Q: What is the target, and where does the binder sit on it?

A: The target is the bacterial protein ApaG, and the site is mostly a surface of β-strands and adjoining loops. Every structure and binding outcome here is a computational prediction, not a measurement.

Q: The target sequence is: MYRAVTRQIEVTVEPNFVPEQSSADRSRYFWSYTIVITNSGEETVQLKTRHWIITDATGRQQEVKGEGVVGEQPTLAPGERFEYTSGVPLSTASGFMTGRYQMVSESGERFEIDVPTFSLDSPDNKRVLN

The starting binder, a nanobody, is: EVQLVESGGGVVQPGRSLRLSCAASGFTPEVYFSSWVRQAPGKGLEWIGDINWLGNTNYNPSLKSLVTISRDDSTNTLYLQMNSLRAEDTAIYYCAKLVFIRNKLFLLWGKGTLVTVSS

Backbone model:
């Protein structure tokens, strides 16, 4: 499980390889990832936008920007959390993903929180143990 | 309820081109990848190709020079362009899309559209 904290807002990520939606013969690899955002701060905040940077095994980067997550812009009072699952396809058997969320506080302040960098690993990417 | 509907099939002469469409009803969720698959009479399913959410395409090598997959994100419509059609391209053509609905992953399939290549 991957974790980052920004301004008392915790983001955790659990990625999982999805073999039934992957095919090495077709250079198609798919992961799901479950994110939990927990507001441990003292102000109500709202998630407005997401920004992903996705890096494949060749080092090629692609970016995704959009409003909300899974069709929502959740509002989190102090102590509240929001959980969602989404996915990411790659043409390589491994890679990594990172990002940020743009948040707005009750006072109208805009700020960004980190999504932890997380690796995307699959069985076809032979693990190198040292 | 989410359903995929293919259209654009029919009878076409050898050597002609045809474009198939696949539209989804009743949703706007993120589509992680979309695929075209066909089934000729008496045969198994044959993967044609796919397009992922970043726009990257992959094709069956035996069909790569004959087909193009594209999409229109504003209408959420998937396309299959087929060129230089031959009798062996006669098949039911299906689209499939990988989506999340209520935090659960689904591979949705259309009902198929028949393409018949004959003179």
């Amino acid at each position: 499980m991957y974790r980052a904290v920004t301004r008392q807002i915790e983001v955790t990520v659990e990625p999982n390889f999805v073999p039934e939606q992957s095919s090495a013969d077709r250079s198609r690899y798919f992961w799901s990832y479950t994110i939990v955002i927990t507001n441990s701060g003292e102000e109500t905040v709202q998630l407005k936008t997401r920004h992903w940077i996705i890096t494949d095994a060749t080092g090629r980067q692609q970016e995704v920007k959009g409003e909300g997550v899974v069709g929502e812009q959740p509002t989190l009072a102090p102590g509240e959390r929001f959980e969602y699952t989404s996915g990411v396809p790659l043409s390589t058997a491994s890679g990594f993903m990172t990002g940020r969320y743009q948040m707005v506080s009750e006072s109208g302040e805009r700020f960004e929180i980190d999504v932890p960098t997380f690796s995307l690993d699959s069985p076809d990417n032979k693990r190198v143990l040292n | 309820e989410v359903q995929l509907v293919e259209s654009g099939g029919g009878v076409v002469q050898p050597g002609r081109s045809l474009r198939l469409s696949c539209a989804a009803s009743g949703f706007t969720p993120e589509v992680y990848f979309s695929s075209w698959v066909r089934q000729a009479p008496g045969k198994g399913l044959e993967w044609i190709g796919d397009i992922n959410w970043l726009g990257n395409t992959n094709y069956n090598p035996s069909l790569k020079s004959l087909v193009t997959i594209s999409r229109d994100d504003s209408t959420n419509t998937l396309y299959l362009q087929m060129n230089s059609l031959r009798a062996e391209d006669t098949a039911i053509y299906y689209c499939a899309k990988l989506v999340f609905i209520r935090n659960k992953l689904f591979l949705l399939w259309g009902k198929g559209t028949l393409v018949t290549v004959s003179s």

With each chain numbered sequentially, not by an antibody scheme, what happens to binding in the Glu30→Trp variant?

A: It likely goes down. The binder's Glu30, in CDR1, forms a salt bridge with target Arg50, which tryptophan cannot replace. The variant has no reliable pose, so that explanation is an inference. The starting design remains the current lead.

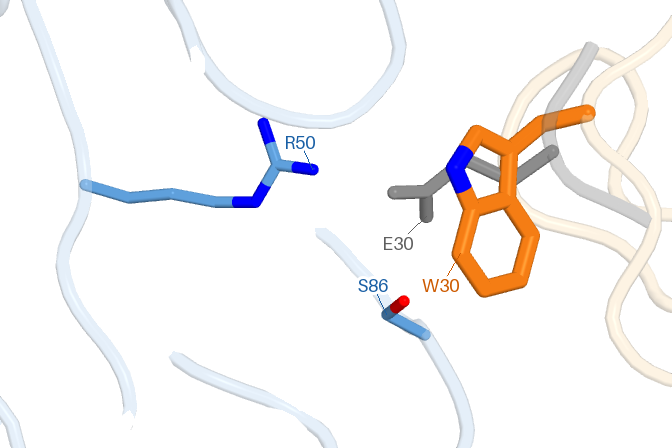
Glu30→Trp is overlaid on the earlier pose near target Arg50 and Ser86, with the old side chain gray, the new one orange and target residues blue. Here and below, any dashes link polar atoms that lie close in one sampled model; the description keeps to bonds found in a majority of the models.

Q: Following Asn56→Arg/Asn103→Asp, how does the binder compare with the current lead?

A: It is predicted to bind worse. Binder Asn56 grazes target Arg60 and Gln62, while binder Asn103 skims target Glu83, Tyr84 and Thr85. Either edit could bring like charges together, but the new pose is uncertain and their effects cannot be separated.

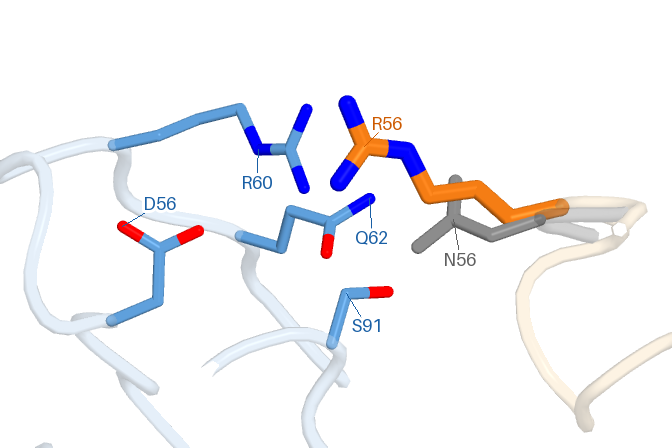
Asn56→Arg is overlaid on the earlier pose near target Asp56, Arg60, Gln62 and Ser91.

Q: How does the Tyr32→Asn/Phe33→Tyr variant compare in affinity?

A: It is expected to fall short. Binder Tyr32 lies against target Phe30 and Gly87, hydrogen-bonding to Ser86 and the Gly87 backbone, and binder Phe33 rests on target Arg28. Losing the ring at 32 may be costly, but no dependable pose shows what either edit does.

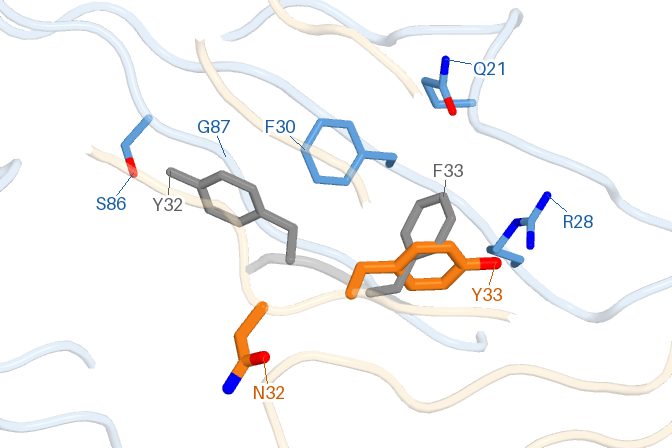
Tyr32→Asn/Phe33→Tyr is overlaid on the earlier pose near target Arg28, Phe30, Ser86 and Gly87.

Q: What happens to binding with Leu54→Phe?

A: It likely goes up sharply, and this variant becomes the current lead. In CDR2, leucine contacts only target Gln62, whereas phenylalanine also reaches target Ile54 and Pro89. The ring probably covers this largely hydrophobic patch better, even though binder Trp53 lets go of target Ile54 and Val88.

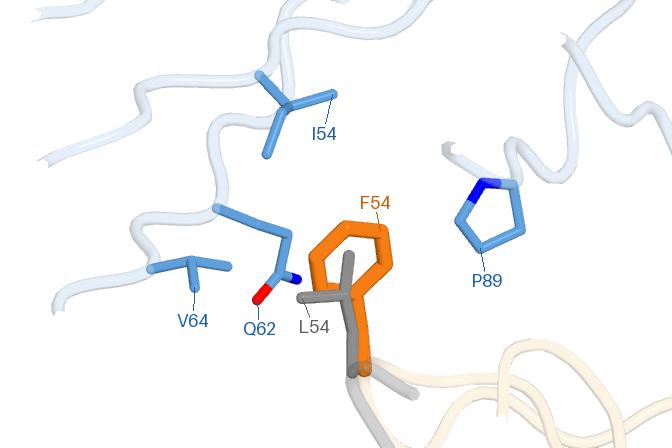
Leu54→Phe is shown with target Ile54, Gln62, Val64 and Pro89.

Q: Following Asn52→Ile, how does the binder compare?

A: It is predicted to bind worse than the current lead. Isoleucine keeps asparagine's contact with target Pro89 and adds Leu90, but binder Phe54 loses its own contact with that proline. The branched side chain may crowd its neighbour.

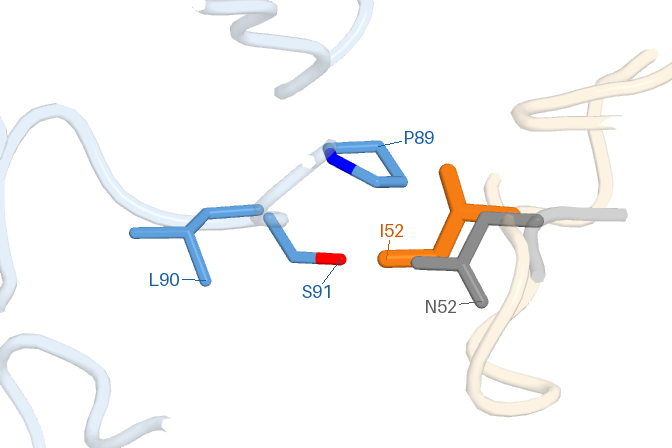
Asn52→Ile is shown with target Pro89, Leu90 and Ser91.

Q: Where does Phe54→Val stand in affinity?

A: Its predicted affinity falls far short of the current lead's. Valine is probably too short to span target Ile54, Gln62 and Pro89 as the ring does, although the variant cannot be placed with confidence.

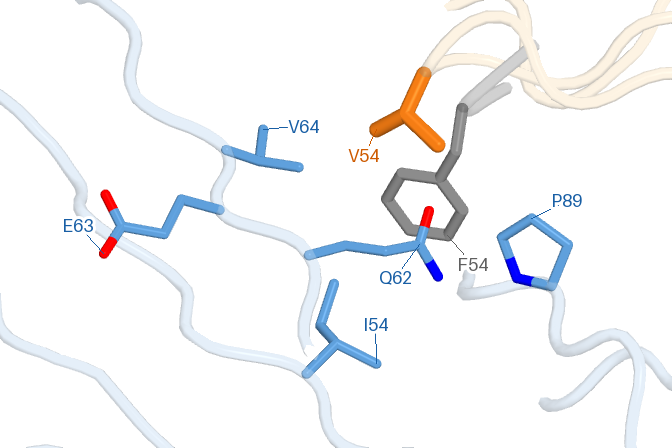
Phe54→Val is shown with target Ile54, Gln62, Val64 and Pro89.

Q: What happens to binding with Asn103→Asp/Leu105→Phe?

A: It likely goes down. In CDR3, Asn103 touches target Thr85 and hydrogen-bonds to its backbone, while aspartate finds no stable contact. Phenylalanine at 105 keeps leucine's contact with target Phe30 and adds Ser32, Ser86 and Gly87, but binder Phe100 loses target Phe30 and Ser86. Either edit could be responsible.

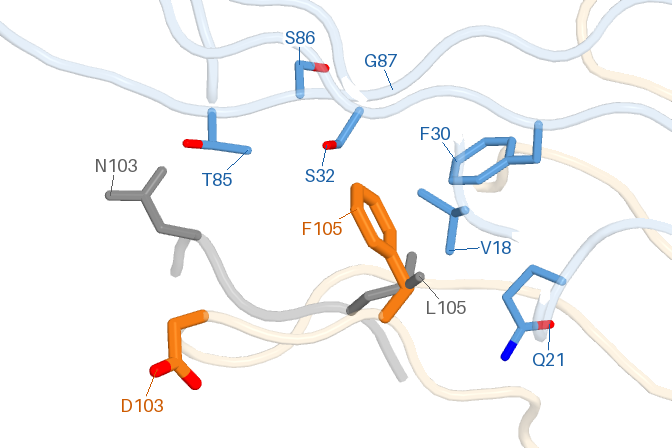
Asn103→Asp/Leu105→Phe is shown with target Phe30, Ser32, Thr85, Ser86 and Gly87.

Q: After Trp53→Leu/Asn56→Asp, how does the binder compare?

A: It is predicted to bind better, and both edits join the current lead. Leucine keeps tryptophan's contact with target Pro89 but gives up Val64. Aspartate forms a salt bridge with target Arg60, which asparagine only brushes. That charge pairing is a plausible reason, though neither edit is tested alone.

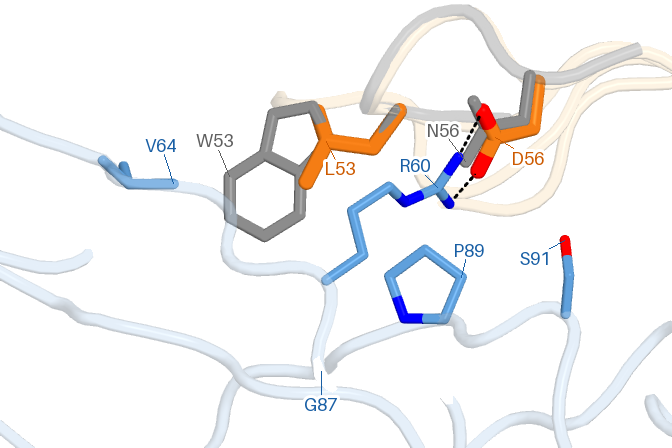
Trp53→Leu/Asn56→Asp is shown with target Arg60, Val64, Pro89 and Ser91.

Q: How does Asp50→Gly compare in affinity?

A: It is expected to fall far short of the current lead. Binder Asp50 makes a salt bridge with target Arg28, and glycine has no side chain to offer. No trustworthy pose emerges, but the lost charge is a likely cause.

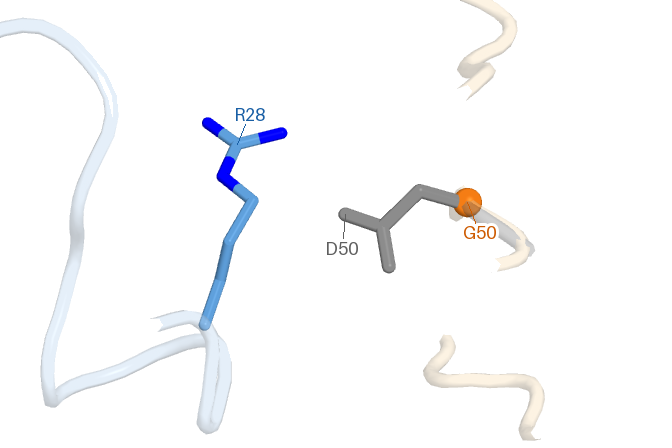
Asp50→Gly is overlaid on the earlier pose near target Arg28.

Q: What happens to binding with Leu107→Asp?

A: It likely goes up, and the edit is carried forward. Both side chains hardly reach target Gln21, so direct contact does not explain the gain. Elsewhere, binder Phe33 picks up target Phe30 and Pro89, and binder Asn58 gains a hydrogen bond to the backbone of target Ser27, suggesting an indirect effect.

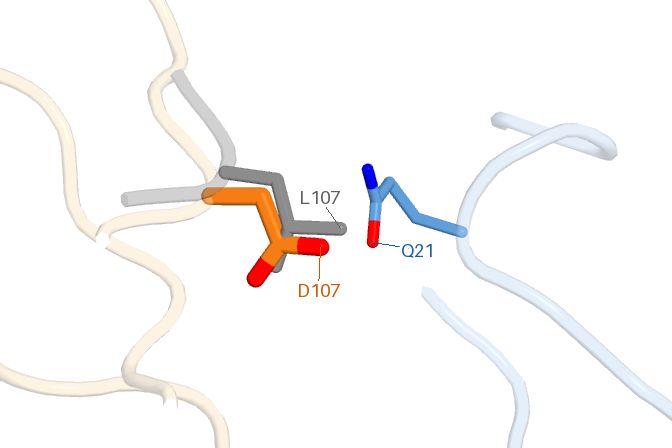
Leu107→Asp is shown with target Gln21.

Q: Following Tyr32→His/Phe54→Ser, how does the binder compare?

A: It is predicted to bind far worse than the current lead. Histidine preserves tyrosine's contacts. Serine touches and hydrogen-bonds to target Gln62 but abandons Ile54, Val88 and Pro89, all of which phenylalanine now covers. Binder Asp50 also loses its salt bridge, Leu53 its proline contact and Asn58 its hydrogen bond. The contacts point toward position 54, without clearing the histidine.

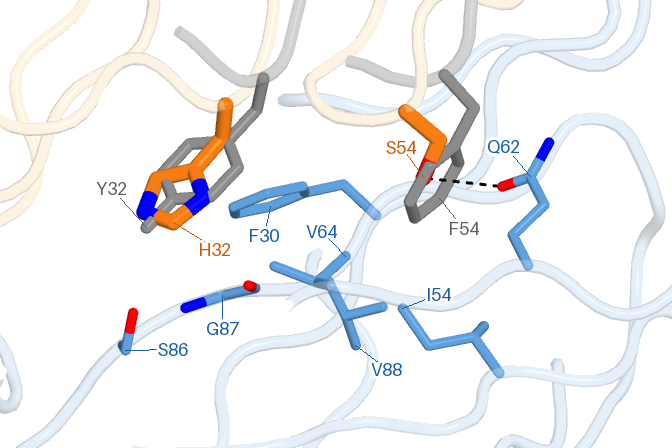
Tyr32→His/Phe54→Ser is shown with target Phe30, Ile54, Gln62, Ser86, Gly87 and Val88.

Q: Where does Leu105→Phe alone stand in affinity?

A: It is expected to fall short. The ring again extends beyond target Phe30 to Ser32, Ser86 and Gly87, but the salt bridge between binder Glu30 and target Arg50 disappears. The extra bulk may shift how the binder sits.

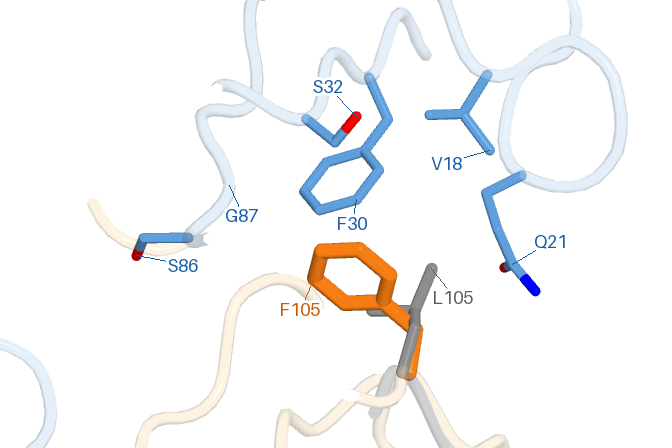
Leu105→Phe is shown with target Phe30, Ser32, Ser86 and Gly87.

Q: What happens to binding with Phe33→Val?

A: It likely drops steeply. Phenylalanine touches target Arg28, Phe30 and Pro89, while valine reaches only the arginine. Binder Tyr32 and Asn58 also lose their hydrogen bonds to the target's backbone, so the ring may support the surrounding interface.

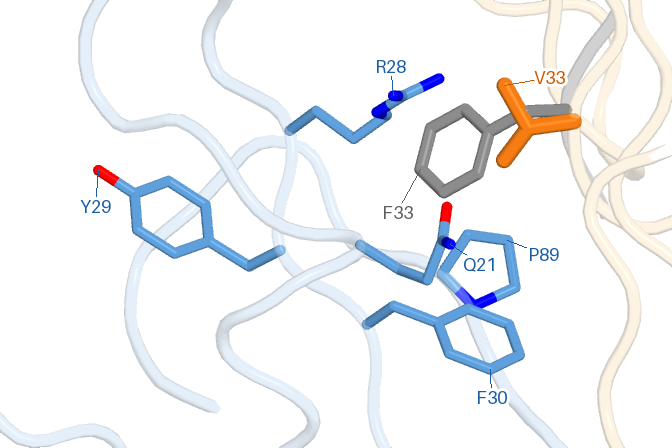
Phe33→Val is shown with target Arg28, Phe30 and Pro89.

Q: After Phe54→Tyr/Asp56→Asn, how does the binder compare?

A: It is predicted to bind worse. Tyrosine gains a hydrogen bond to the backbone of target Pro89 but loses Val88, and asparagine turns the salt bridge with target Arg60 into a hydrogen bond. Binder Asn52 loses its proline contact, and Asn58 its hydrogen bond. The added hydroxyl, the missing charge or both may matter.

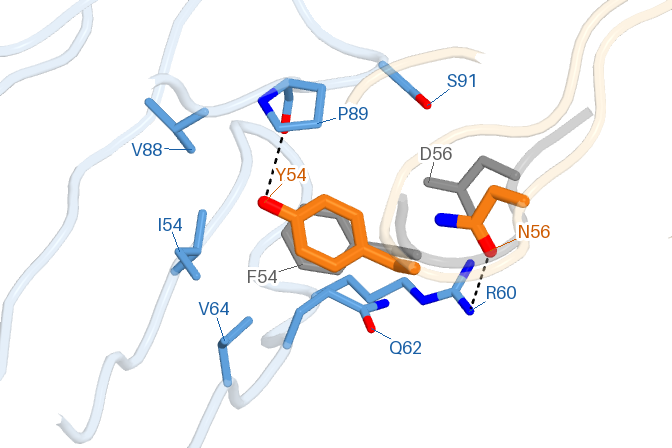
Phe54→Tyr/Asp56→Asn is shown with target Ile54, Arg60, Gln62, Val88 and Pro89.

Q: How does Leu53→Ile compare in affinity?

A: Its predicted affinity falls short of the current lead's. Both isomers rest on target Pro89, so the local contacts explain little, although binder Asn58 loses its bond to target Ser27.

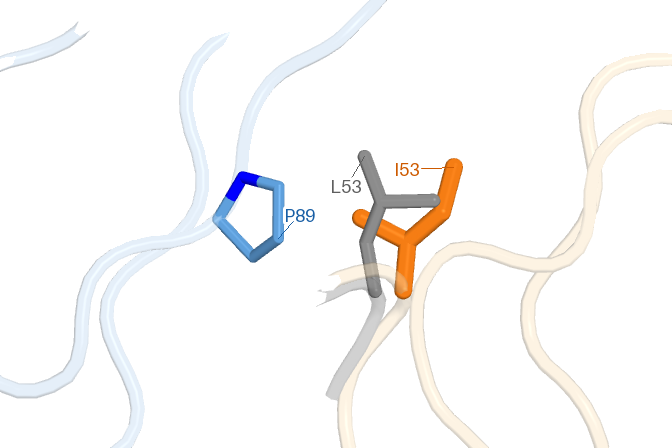
Leu53→Ile is shown with target Pro89.

Q: What happens to binding with Asp107→Tyr?

A: It likely goes down. Tyrosine settles against target Gln21, which aspartate only grazes, and hydrogen-bonds to target Arg28, while binder Asn58 loses its bond to target Ser27. Since aspartate does better than both leucine and tyrosine, this position may prefer a small, charged residue.

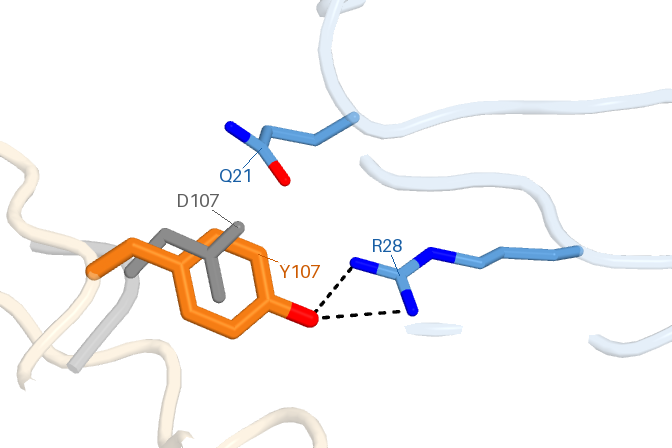
Asp107→Tyr is shown with target Gln21 and Arg28.

Q: Which design comes out best overall?

A: The one carrying Trp53→Leu/Leu54→Phe/Asn56→Asp/Leu107→Asp. It is predicted to bind far better than the start, with a confidently modelled interface.

Its sequence is: EVQLVESGGGVVQPGRSLRLSCAASGFTPEVYFSSWVRQAPGKGLEWIGDINLFGDTNYNPSLKSLVTISRDDSTNTLYLQMNSLRAEDTAIYYCAKLVFIRNKLFDLWGKGTLVTVSS

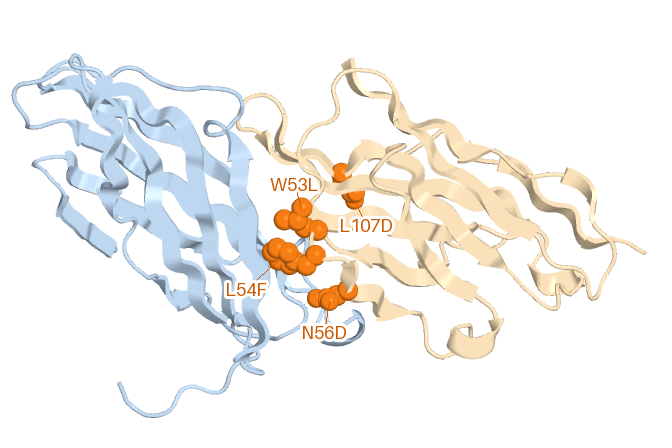
The whole final complex shows the target in pale blue and the binder in pale orange, with side chains that differ from the start as orange spheres.

Q: What does this target want from a binder?

A: The predictions favor aromatic packing supported by acidic partners for the target's arginines. Binder Phe54 covers target Ile54, Gln62, Val88 and Pro89, and binder Phe33 spans target Arg28, Phe30 and Pro89. Binder Tyr32 adds packing and hydrogen bonds around target Ser86 and Gly87. The binder's Glu30, Asp50 and Asp56 pair with the target's Arg50, Arg28 and Arg60, respectively.

Around these, the predictions favor a binder with asparagine at 52, leucine at 53 and 105, and aspartate at 107. They argue most strongly against shrinking the rings at 33 and 54 or removing the acid at 50. They also discourage phenylalanine at 105 and tyrosine at 107, where new local contacts come with losses elsewhere.